# Designing an antibody Fv against an Adhaeribacter DUF465 domain-containing protein

Target sequence: MDKHAKLKELREHLAAFEEETQENNREVAAICQRMLDGKVYGDEANVISQKNSRLKSLEELKIKKRREIKEVESSLQQPLFKS

Starting Fv, with heavy (H:) and light (L:) chains each numbered sequentially and target residues left unprefixed: VH: EVQLVQSGAEVKKPGESLKISCKGSGYGFTAYWIGWVRQMPGKGLEWMGIIYPYEGDTRYSPSFQGQVTISADKSISTAYLQWSSLKASDTAMYYCARAALFSPDLALRIWGQGTMVTVSS VL: DIQMTQSPSTLSASVGDRVTITCRASQSIGYSLAWYQQRPGKAPKLLIYKAIFLYSGVPSRFSGSGSGTEFTLTISSLQPDDFATYYCQHTNANSLPLTFGQGTKVEIK

In silico complex, binder last:
Amino acid sequence: MDKHAKLKELREHLAAFEEETQENNREVAAICQRMLDGKVYGDEANVISQKNSRLKSLEELKIKKRREIKEVESSLQQPLFKS
Amino acid sequence: EVQLVQSGAEVKKPGESLKISCKGSGYGFTAYWIGWVRQMPGKGLEWMGIIYPYEGDTRYSPSFQGQVTISADKSISTAYLQWSSLKASDTAMYYCARAALFSPDLALRIWGQGTMVTVSS
Amino acid sequence: DIQMTQSPSTLSASVGDRVTITCRASQSIGYSLAWYQQRPGKAPKLLIYKAIFLYSGVPSRFSGSGSGTEFTLTISSLQPDDFATYYCQHTNANSLPLTFGQGTKVEIK
């Protein structure tokens, strides 16, 4: 696979992880607002706990993806003067 | 803009092969699961299976396992649904849809326009 | 396999009515439930995901509730564009297949 095509793919995956992170945070905010409004619908504490665990997993995946991106970027910056 | 564009309608005879396509654009194609859904005329929605194009991981409903092949070509951002030998009972609308990123929740968020497949003798 | 049963199968309603559709799972699915709308001749579209969250661009008159085995889609004030068929689906990737309910057709009274 072309290194530029690989880099584009990795960056697209990272962008998708960031989008999922933002969605998770909006969902937590929505649940918290319902609790502040006194609109308790069930096991909100358990749902928030699951979303915090999901956030941790997403952060780990983003770190891994950033490392993969850096590795490909470094290989593109190898010396141009090899003969 | 995120889009899934499916191949055009097909009129086929029993026993013929067929491969229909679903092209994704406006997003990182390999980052999301793609699902296939059948809708027989006048009937409800049936989940057929999903594929994760990054790795080619493919999962089928038991009702469709061995009946169809789900595949993807990530170089052209395209998923496929394929029959080796069509039956009249395969007459239906077929939708592809983008699900969530590797999430344990695979709700179908972005849908293609559908491909009508008519199989008649 | 997890069976999804919707009720009612058909309902008649007028513009402005409050409409409630129920979906029952044969075993607990937690919050892993989606609701879809399909207008005649159109592809389905997502309304609600993870049982309670409104999908982007969906009008606020739509809401979802429930967890475990029983779920409800509510339309607070029915509009002309809401005459359609509605489907629930369980969506947990760890419990394949991801079956749909049989659908609920909302018709003009």
């Amino acid at each position: 696979m072309d290194k530029h095509a690989k880099l584009k793919e990795l960056r697209e995956h990272l962008a998708a992880f960031e989008e999922e992170t933002q969605e998770n945070n909006r969902e937590v905010a929505a649940i918290c607002q319902r609790m502040l409004d006194g609109k308790v619908y069930g096991d909100e504490a358990n749902v928030i706990s699951q979303k915090n665990s999901r956030l941790k997993s997403l952060e780990e995946l983003k770190i891994k993806k950033r490392r993969e991106i850096k590795e490909v970027e470094s290989s593109l910056q190898q010396p141009l003067f090899k003969s | 803009e995120v889009q899934l564009v499916q191949s055009g309608a097909e009129v086929k005879k029993p026993g013929e092969s067929l491969k229909i396509s679903c092209k994704g654009s406006g997003y990182g194609f390999t980052a999301y699961w793609i699902g296939w859904v059948r809708q027989m005329p006048g009937k409800g929605l049936e989940w057929m299976g999903i594929i994760y194009p990054y790795e080619g991981d493919t999962r089928y409903s038991p009702s469709f396992q061995g009946q169809v092949t789900i595949s993807a070509d990530k170089s052209i951002s395209t998923a496929y649904l394929q029959w080796s030998s069509l039956k009249a009972s395969d007459t239906a609308m077929y939708y592809c849809a983008r699900a969530a990123l590797f999430s344990p929740d695979l709700a179908l968020r972005i849908w293609g326009q559908g491909t009508m497949v008519t199989v008649s003798s | 396999d997890i069976q999804m049963t919707q009720s009612p199968s058909t309902l008649s309603a007028s513009v402005g009515d409050r409409v409630t559709i129920t979906c029952r799972a044969s075993q607990s699915i937690g919050y892993s439930l989606a609701w879809y709308q399909q207008r005649p001749g159109k592809a389905p579209k997502l309304l609600i995901y993870k049982a309670i969250f409104l999908y982007s661009g969906v009008p606020s008159r739509f809401s979802g509730s429930g967890s475990g085995t029983e779920f409800t889609l509510t339309i607070s004030s029915l509009q002309p564009d809401d005459f359609a068929t509605y489907y629930c689906q369980h969506t947990n990737a760890n419990s394949l297949p991801l079956t749909f309910g049989q659908g609920t057709k909302v018709e003009i009274k």

All structures here are computer models, and every binding outcome is predicted from them rather than measured.

## CDR-H1 and the light-chain aromatics

H:Gly28 only grazes Glu12. How does binding shift, if at all, with phenylalanine in its place?

Prediction: It shifts sharply downward from the starting design, which remains the running best. The variant has no reliable modeled pose. The ring may be too bulky here, or the loop may need glycine's flexibility.

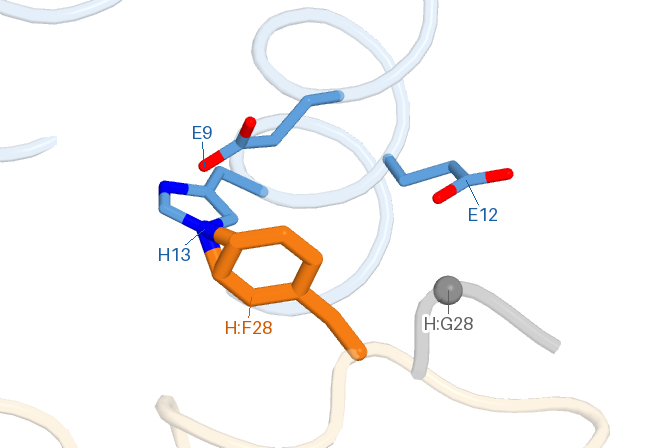
Phenylalanine in place of H:Gly28 near Glu9, Glu12 and His13, with the old side chain gray, the new one orange and target residues blue. Only one of the repeated predictions is pictured each time, with dashes for its possible hydrogen bonds; the discussion ignores those that don't recur across predictions.

H:Tyr32 rests on Ala16 and hydrogen-bonds to Glu19. L:Tyr49 lies against Glu23 and Glu27, hydrogen-bonding to the latter, and L:Phe53 contacts Glu27, Ile31 and Lys51. How would binding shift with leucine in place of both H:Tyr32 and L:Phe53, and phenylalanine in place of L:Tyr49?

Prediction: It would likely weaken greatly, so the starting design stays. Again the binder cannot be placed with confidence. Losing two hydroxyls and two rings plausibly costs both hydrogen bonds and packing, but no single mutation can be blamed.

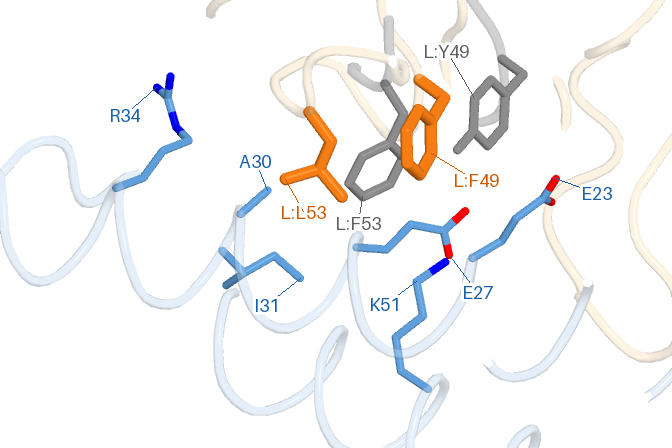
Leucine in place of L:Phe53 and phenylalanine in place of L:Tyr49, with Glu23, Glu27, Ile31 and Lys51.

## CDR-H3 and the surrounding loops

H:Glu55, H:Gly56 and H:Ala100 have no lasting target contacts. True or false: asparagine, serine and proline in their respective places make a weaker binder.

Prediction: False, it becomes stronger, and all three mutations enter the running best. H:Pro100 packs against Glu20, while the other two still make no steady contact. H:Arg98 gains a salt bridge to Glu19, H:Tyr52 hydrogen-bonds to His13, and H:Thr30 trades Glu9 and His13 for Glu12. Proline may brace CDR-H3, though this variant cannot separate the three contributions.

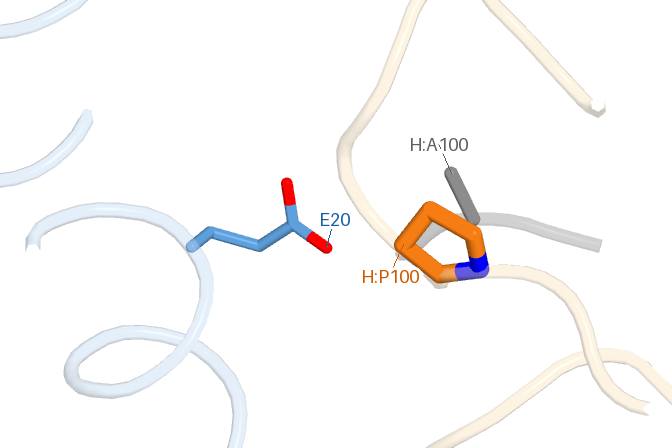
Proline in place of H:Ala100, beside Glu20.

H:Phe102 nestles against Phe17, Ser57, Leu58 and Leu61, and its backbone bonds to Arg54. H:Arg109 pairs with Glu23, and L:Tyr31 hydrogen-bonds to Asp43. With glutamine in place of H:Phe102, leucine in place of H:Arg109 and histidine in place of L:Tyr31, would the binder hold on more firmly?

Prediction: No, far less firmly, and the variant is dropped. The glutamine merely brushes Glu20 and Arg54, the leucine loses the salt bridge, and the histidine turns to Tyr41 and Gly42. Vacating a hydrophobic patch while breaking a charge pair probably outweighs those new contacts.

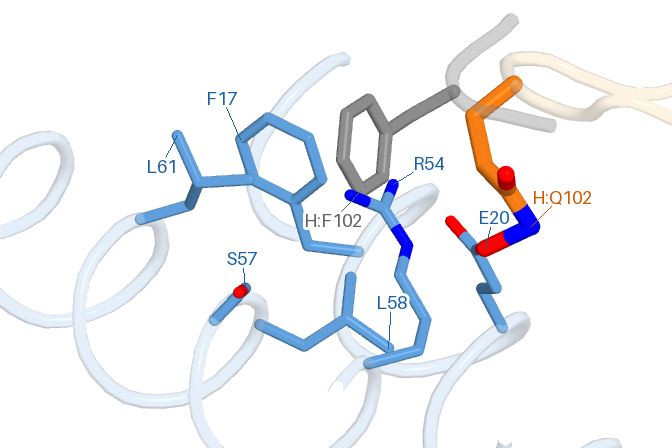
Glutamine in place of H:Phe102, with Phe17, Arg54, Leu58 and Leu61.

H:Tyr52 bonds to His13 and L:Tyr31 to Asp43, while L:Lys50 pairs with Glu27 but sits near the positive Lys51 and Arg54. Is it neutral to put serine in place of H:Tyr52, lysine in place of L:Tyr31 and asparagine in place of L:Lys50?

Prediction: Yes, about neutral, so the running best stands. The new lysine forms a salt bridge with Asp43 and touches Val47. The serine loses His13, and the asparagine gives up both attraction and repulsion, just skimming Lys51. Gains and losses may cancel.

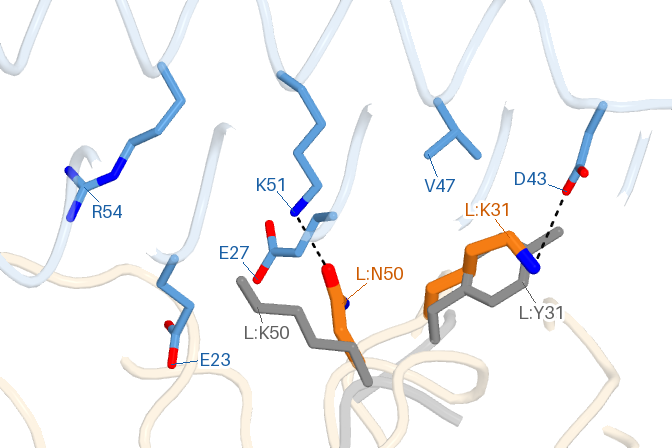
Asparagine in place of L:Lys50 and lysine in place of L:Tyr31, with Glu27, Asp43, Val47 and Lys51.

L:Ala93, in CDR-L3, makes no steady contact with the target. Does binding shift with arginine in its place?

Prediction: It shifts upward, and the arginine is carried forward. It makes no steady contact either, but H:Leu101 now packs against Phe17 and the H:Ser103 backbone bonds to Glu20. The effect may run indirectly through CDR-H3, as no contact of the arginine explains it.

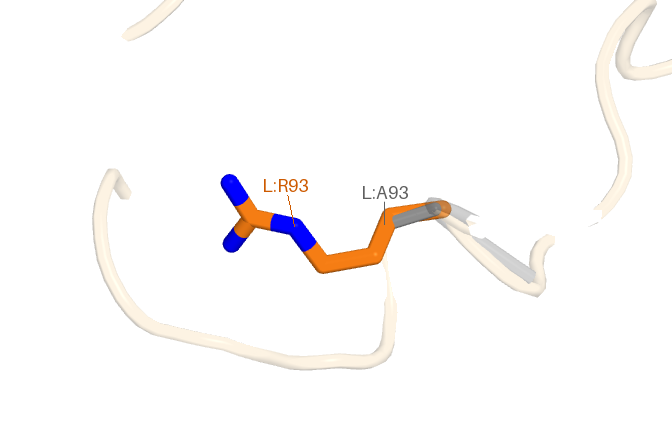
Arginine in place of L:Ala93, with no target residue near enough to draw.

## Around Ala16 and Phe17

H:Tyr32 still rests on Ala16 and bonds to Glu19. What would histidine in its place do to binding?

Prediction: Probably very little, and tyrosine stays. Histidine keeps the Ala16 contact but loses the hydrogen bond, while the H:Thr30 backbone gains one to Glu12. A ring against Ala16 may matter more than the bond to Glu19.

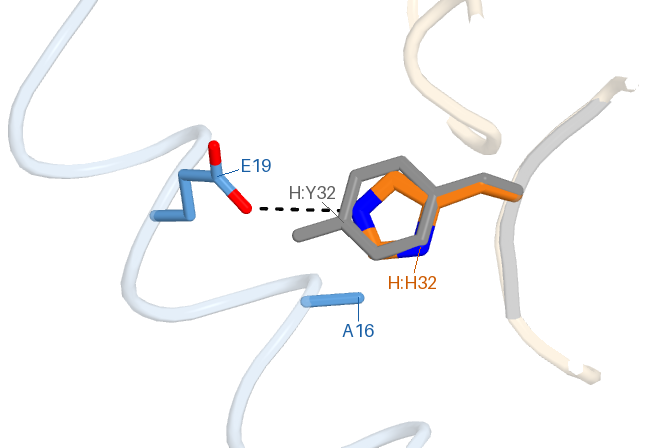
Histidine in place of H:Tyr32, with Ala16 and Glu19.

H:Leu101 touches Phe17 and bonds to Glu20 through its backbone, whereas H:Ala107 and L:Asn92 have no steady contacts. True or false: lysine in place of H:Leu101, serine in place of H:Ala107 and aspartate in place of L:Asn92 weaken binding.

Prediction: False; binding barely shifts, and none is adopted here. No new side chain engages the target steadily, and the H:Arg98 salt bridge is lost. H:Thr30 and H:Phe102 pick up contacts with His13, which may compensate.

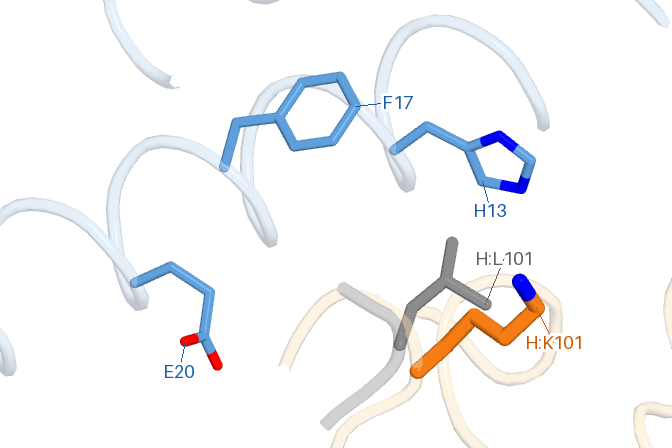
Lysine in place of H:Leu101, with His13, Phe17 and Glu20.

H:Thr30 hydrogen-bonds to Glu12 and H:Tyr52 to His13, while H:Phe102 covers Phe17, Ser57, Leu58 and Leu61. Would the grip be firmer with isoleucine in place of H:Thr30, phenylalanine in place of H:Tyr52 and leucine in place of H:Phe102?

Prediction: No, much looser, so the running best is kept. Both side-chain hydrogen bonds vanish, although the isoleucine packs against Glu9 and His13. The leucine touches Phe17 and Glu20 and keeps its backbone bonds, but misses Ser57, Leu58 and Leu61. Hydrophobicity without the ring's reach may be insufficient, though the other mutations could share the blame.

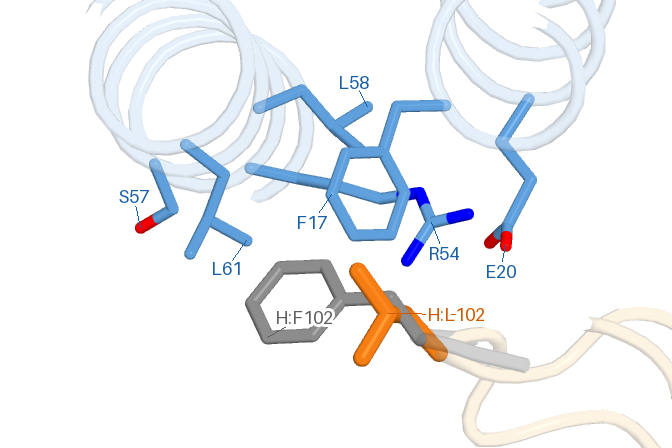
Leucine in place of H:Phe102, with Phe17, Glu20, Leu58 and Leu61.

## The charged face near Glu20, Glu23 and Glu27

The framework residue L:Tyr49 lies against Glu23 and Glu27 and hydrogen-bonds to Glu27. Is tryptophan in its place a neutral change?

Prediction: No, it is severely detrimental and is discarded. Modeling yields no trustworthy pose. Tryptophan is bulkier and, like the earlier phenylalanine, lacks the hydroxyl, suggesting that this site depends on tyrosine's shape and hydrogen bond.

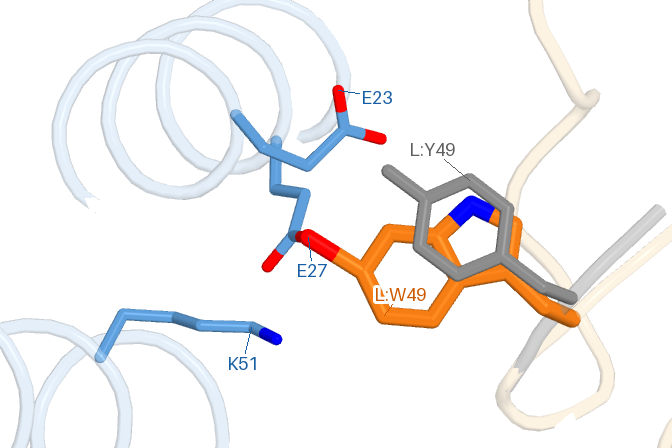
Tryptophan in place of L:Tyr49, with Glu23, Glu27 and Lys51.

H:Ser103 bonds to Glu20 through its backbone, while L:Ser32 and L:Asn92 make no steady contact. Which way does binding move, if at all, with aspartate in place of both H:Ser103 and L:Asn92, and glycine in place of L:Ser32?

Prediction: It moves upward, and all three join the running best. H:Asp103 keeps the backbone bond and adds packing and a salt bridge with Arg54, which loses its bond to the H:Phe102 backbone. The new pairing plausibly outweighs repulsion from Glu20, Glu23 and Glu27. The light-chain mutations add no steady contacts but could help indirectly.

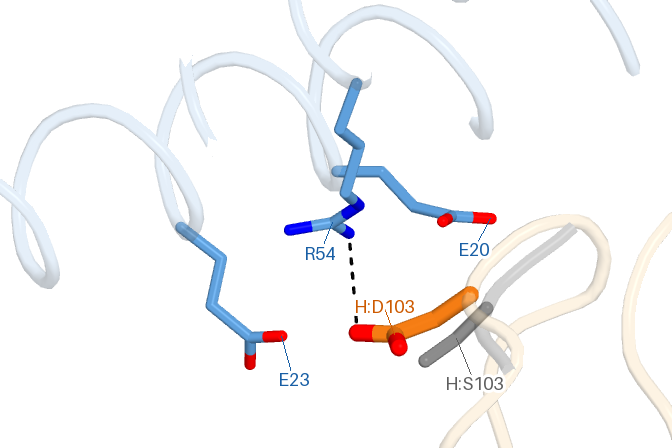
Aspartate in place of H:Ser103, with Glu20, Glu23 and Arg54.

H:Pro100 packs against Glu20. How would binding respond to serine in its place?

Prediction: It would likely weaken, so proline stays. Serine hardly reaches Glu20, and new H:Leu101 contacts with His13 and Ala16 do not make up for the change. This isolated mutation supports the idea that proline contributes packing, loop rigidity or both.

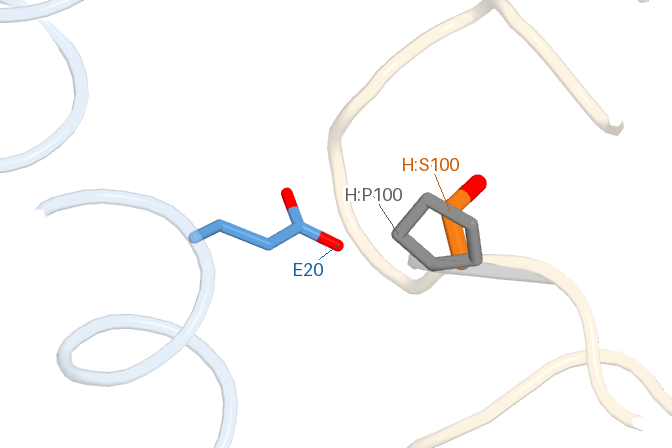
Serine in place of H:Pro100, beside Glu20.

H:Arg109 forms a salt bridge with Glu23. True or false: lysine in its place weakens binding.

Prediction: False; binding is about the same, and arginine is retained. Lysine makes the same salt bridge, which the earlier leucine could not, so positive charge seems to matter more than exact shape.

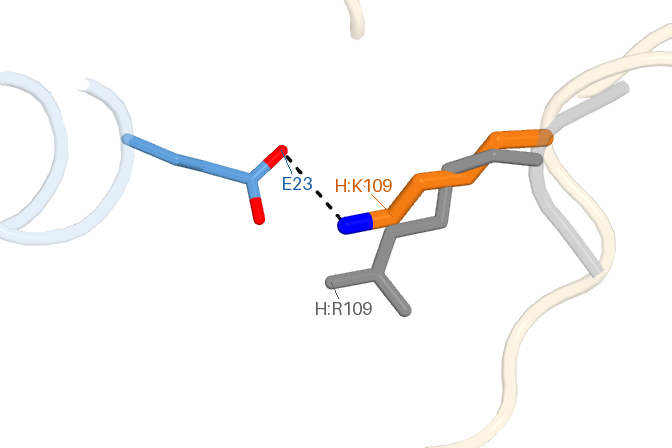
Lysine in place of H:Arg109, beside Glu23.

## CDR-L2 and the heavy-chain rings

H:Phe102 spans Phe17, Ser57, Leu58 and Leu61. L:Lys50 pairs with Glu27 near Lys51 and Arg54, and L:Ile52 grazes Arg34. Would the binder hold more firmly with lysine in place of H:Phe102, glutamate in place of L:Lys50 and glutamine in place of L:Ile52?

Prediction: No, less firmly, and the variant is set aside. The lysine retains Phe17 and Leu61 but loses Ser57 and Leu58. The glutamate pairs with Lys51 yet lies near the like-charged Glu27, and the glutamine bonds to Arg34. Reduced hydrophobic packing is a likely cost, while the charge reversal appears to swap one repulsion for another.

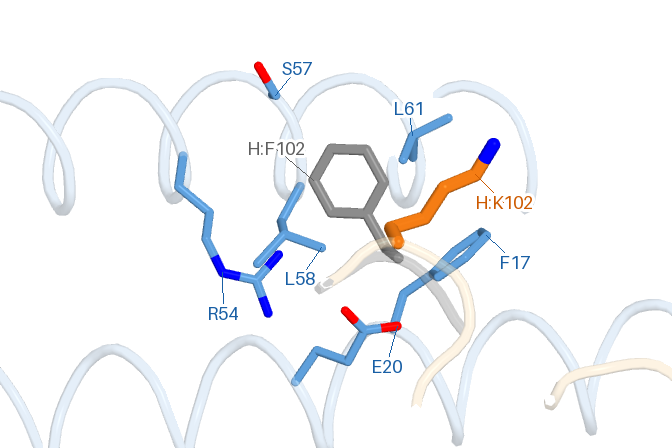
Lysine in place of H:Phe102, with Phe17, Ser57, Leu58 and Leu61.

In the current running best, H:Tyr32 still contacts Ala16 and Glu19. Is histidine in its place neutral in this setting?

Prediction: Yes, essentially neutral, and tyrosine remains. Histidine again keeps Ala16 and loses Glu19, further suggesting that this hydrogen bond is dispensable.

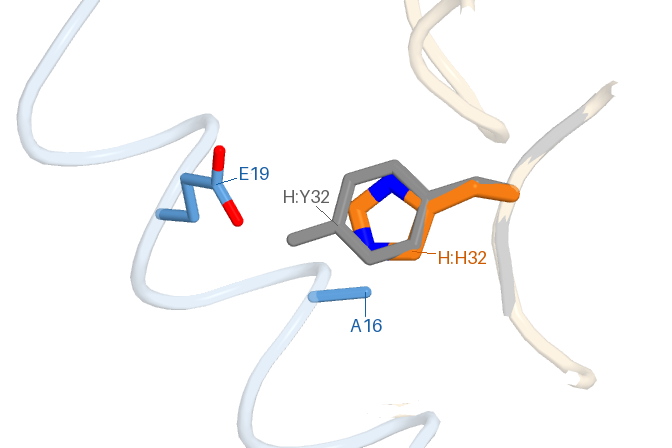
Histidine in place of H:Tyr32, beside Ala16 and Glu19.

## The interface as a whole

The overall best carries H:Asn55, H:Ser56, H:Pro100, H:Asp103, L:Gly32, L:Asp92 and L:Arg93. Its interface is modeled with confidence, and it is predicted to bind far better than the starting design.

Final sequence: VH: EVQLVQSGAEVKKPGESLKISCKGSGYGFTAYWIGWVRQMPGKGLEWMGIIYPYNSDTRYSPSFQGQVTISADKSISTAYLQWSSLKASDTAMYYCARAPLFDPDLALRIWGQGTMVTVSS VL: DIQMTQSPSTLSASVGDRVTITCRASQSIGYGLAWYQQRPGKAPKLLIYKAIFLYSGVPSRFSGSGSGTEFTLTISSLQPDDFATYYCQHTDRNSLPLTFGQGTKVEIK

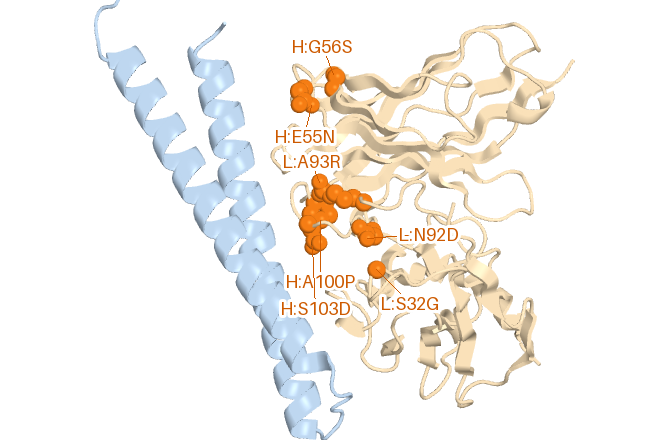
The final complex, with the target pale blue, the binder pale orange and side chains that differ from the start as orange spheres.

The predictions favor a binder that covers the target's hydrophobic spots with rings and matches the surrounding charges. H:Phe102 spans Phe17, Leu58 and Leu61, H:Pro100 rests on Glu20, and L:Tyr49 meets Glu23 and Glu27. Tyrosine or histidine at H:32 suits Ala16, while L:Phe53 covers Ala30 and Ile31. Arginine or lysine at H:109 pairs with Glu23, and H:Asp103 pairs with Arg54, though its benefit is never isolated. L:Arg93 is favored despite having no steady contact.

The predictions argue against phenylalanine at H:28, tryptophan at L:49 and serine at H:100. Replacing H:Phe102 also looks unwise: every variant that does so loses predicted affinity, although each carries other mutations too.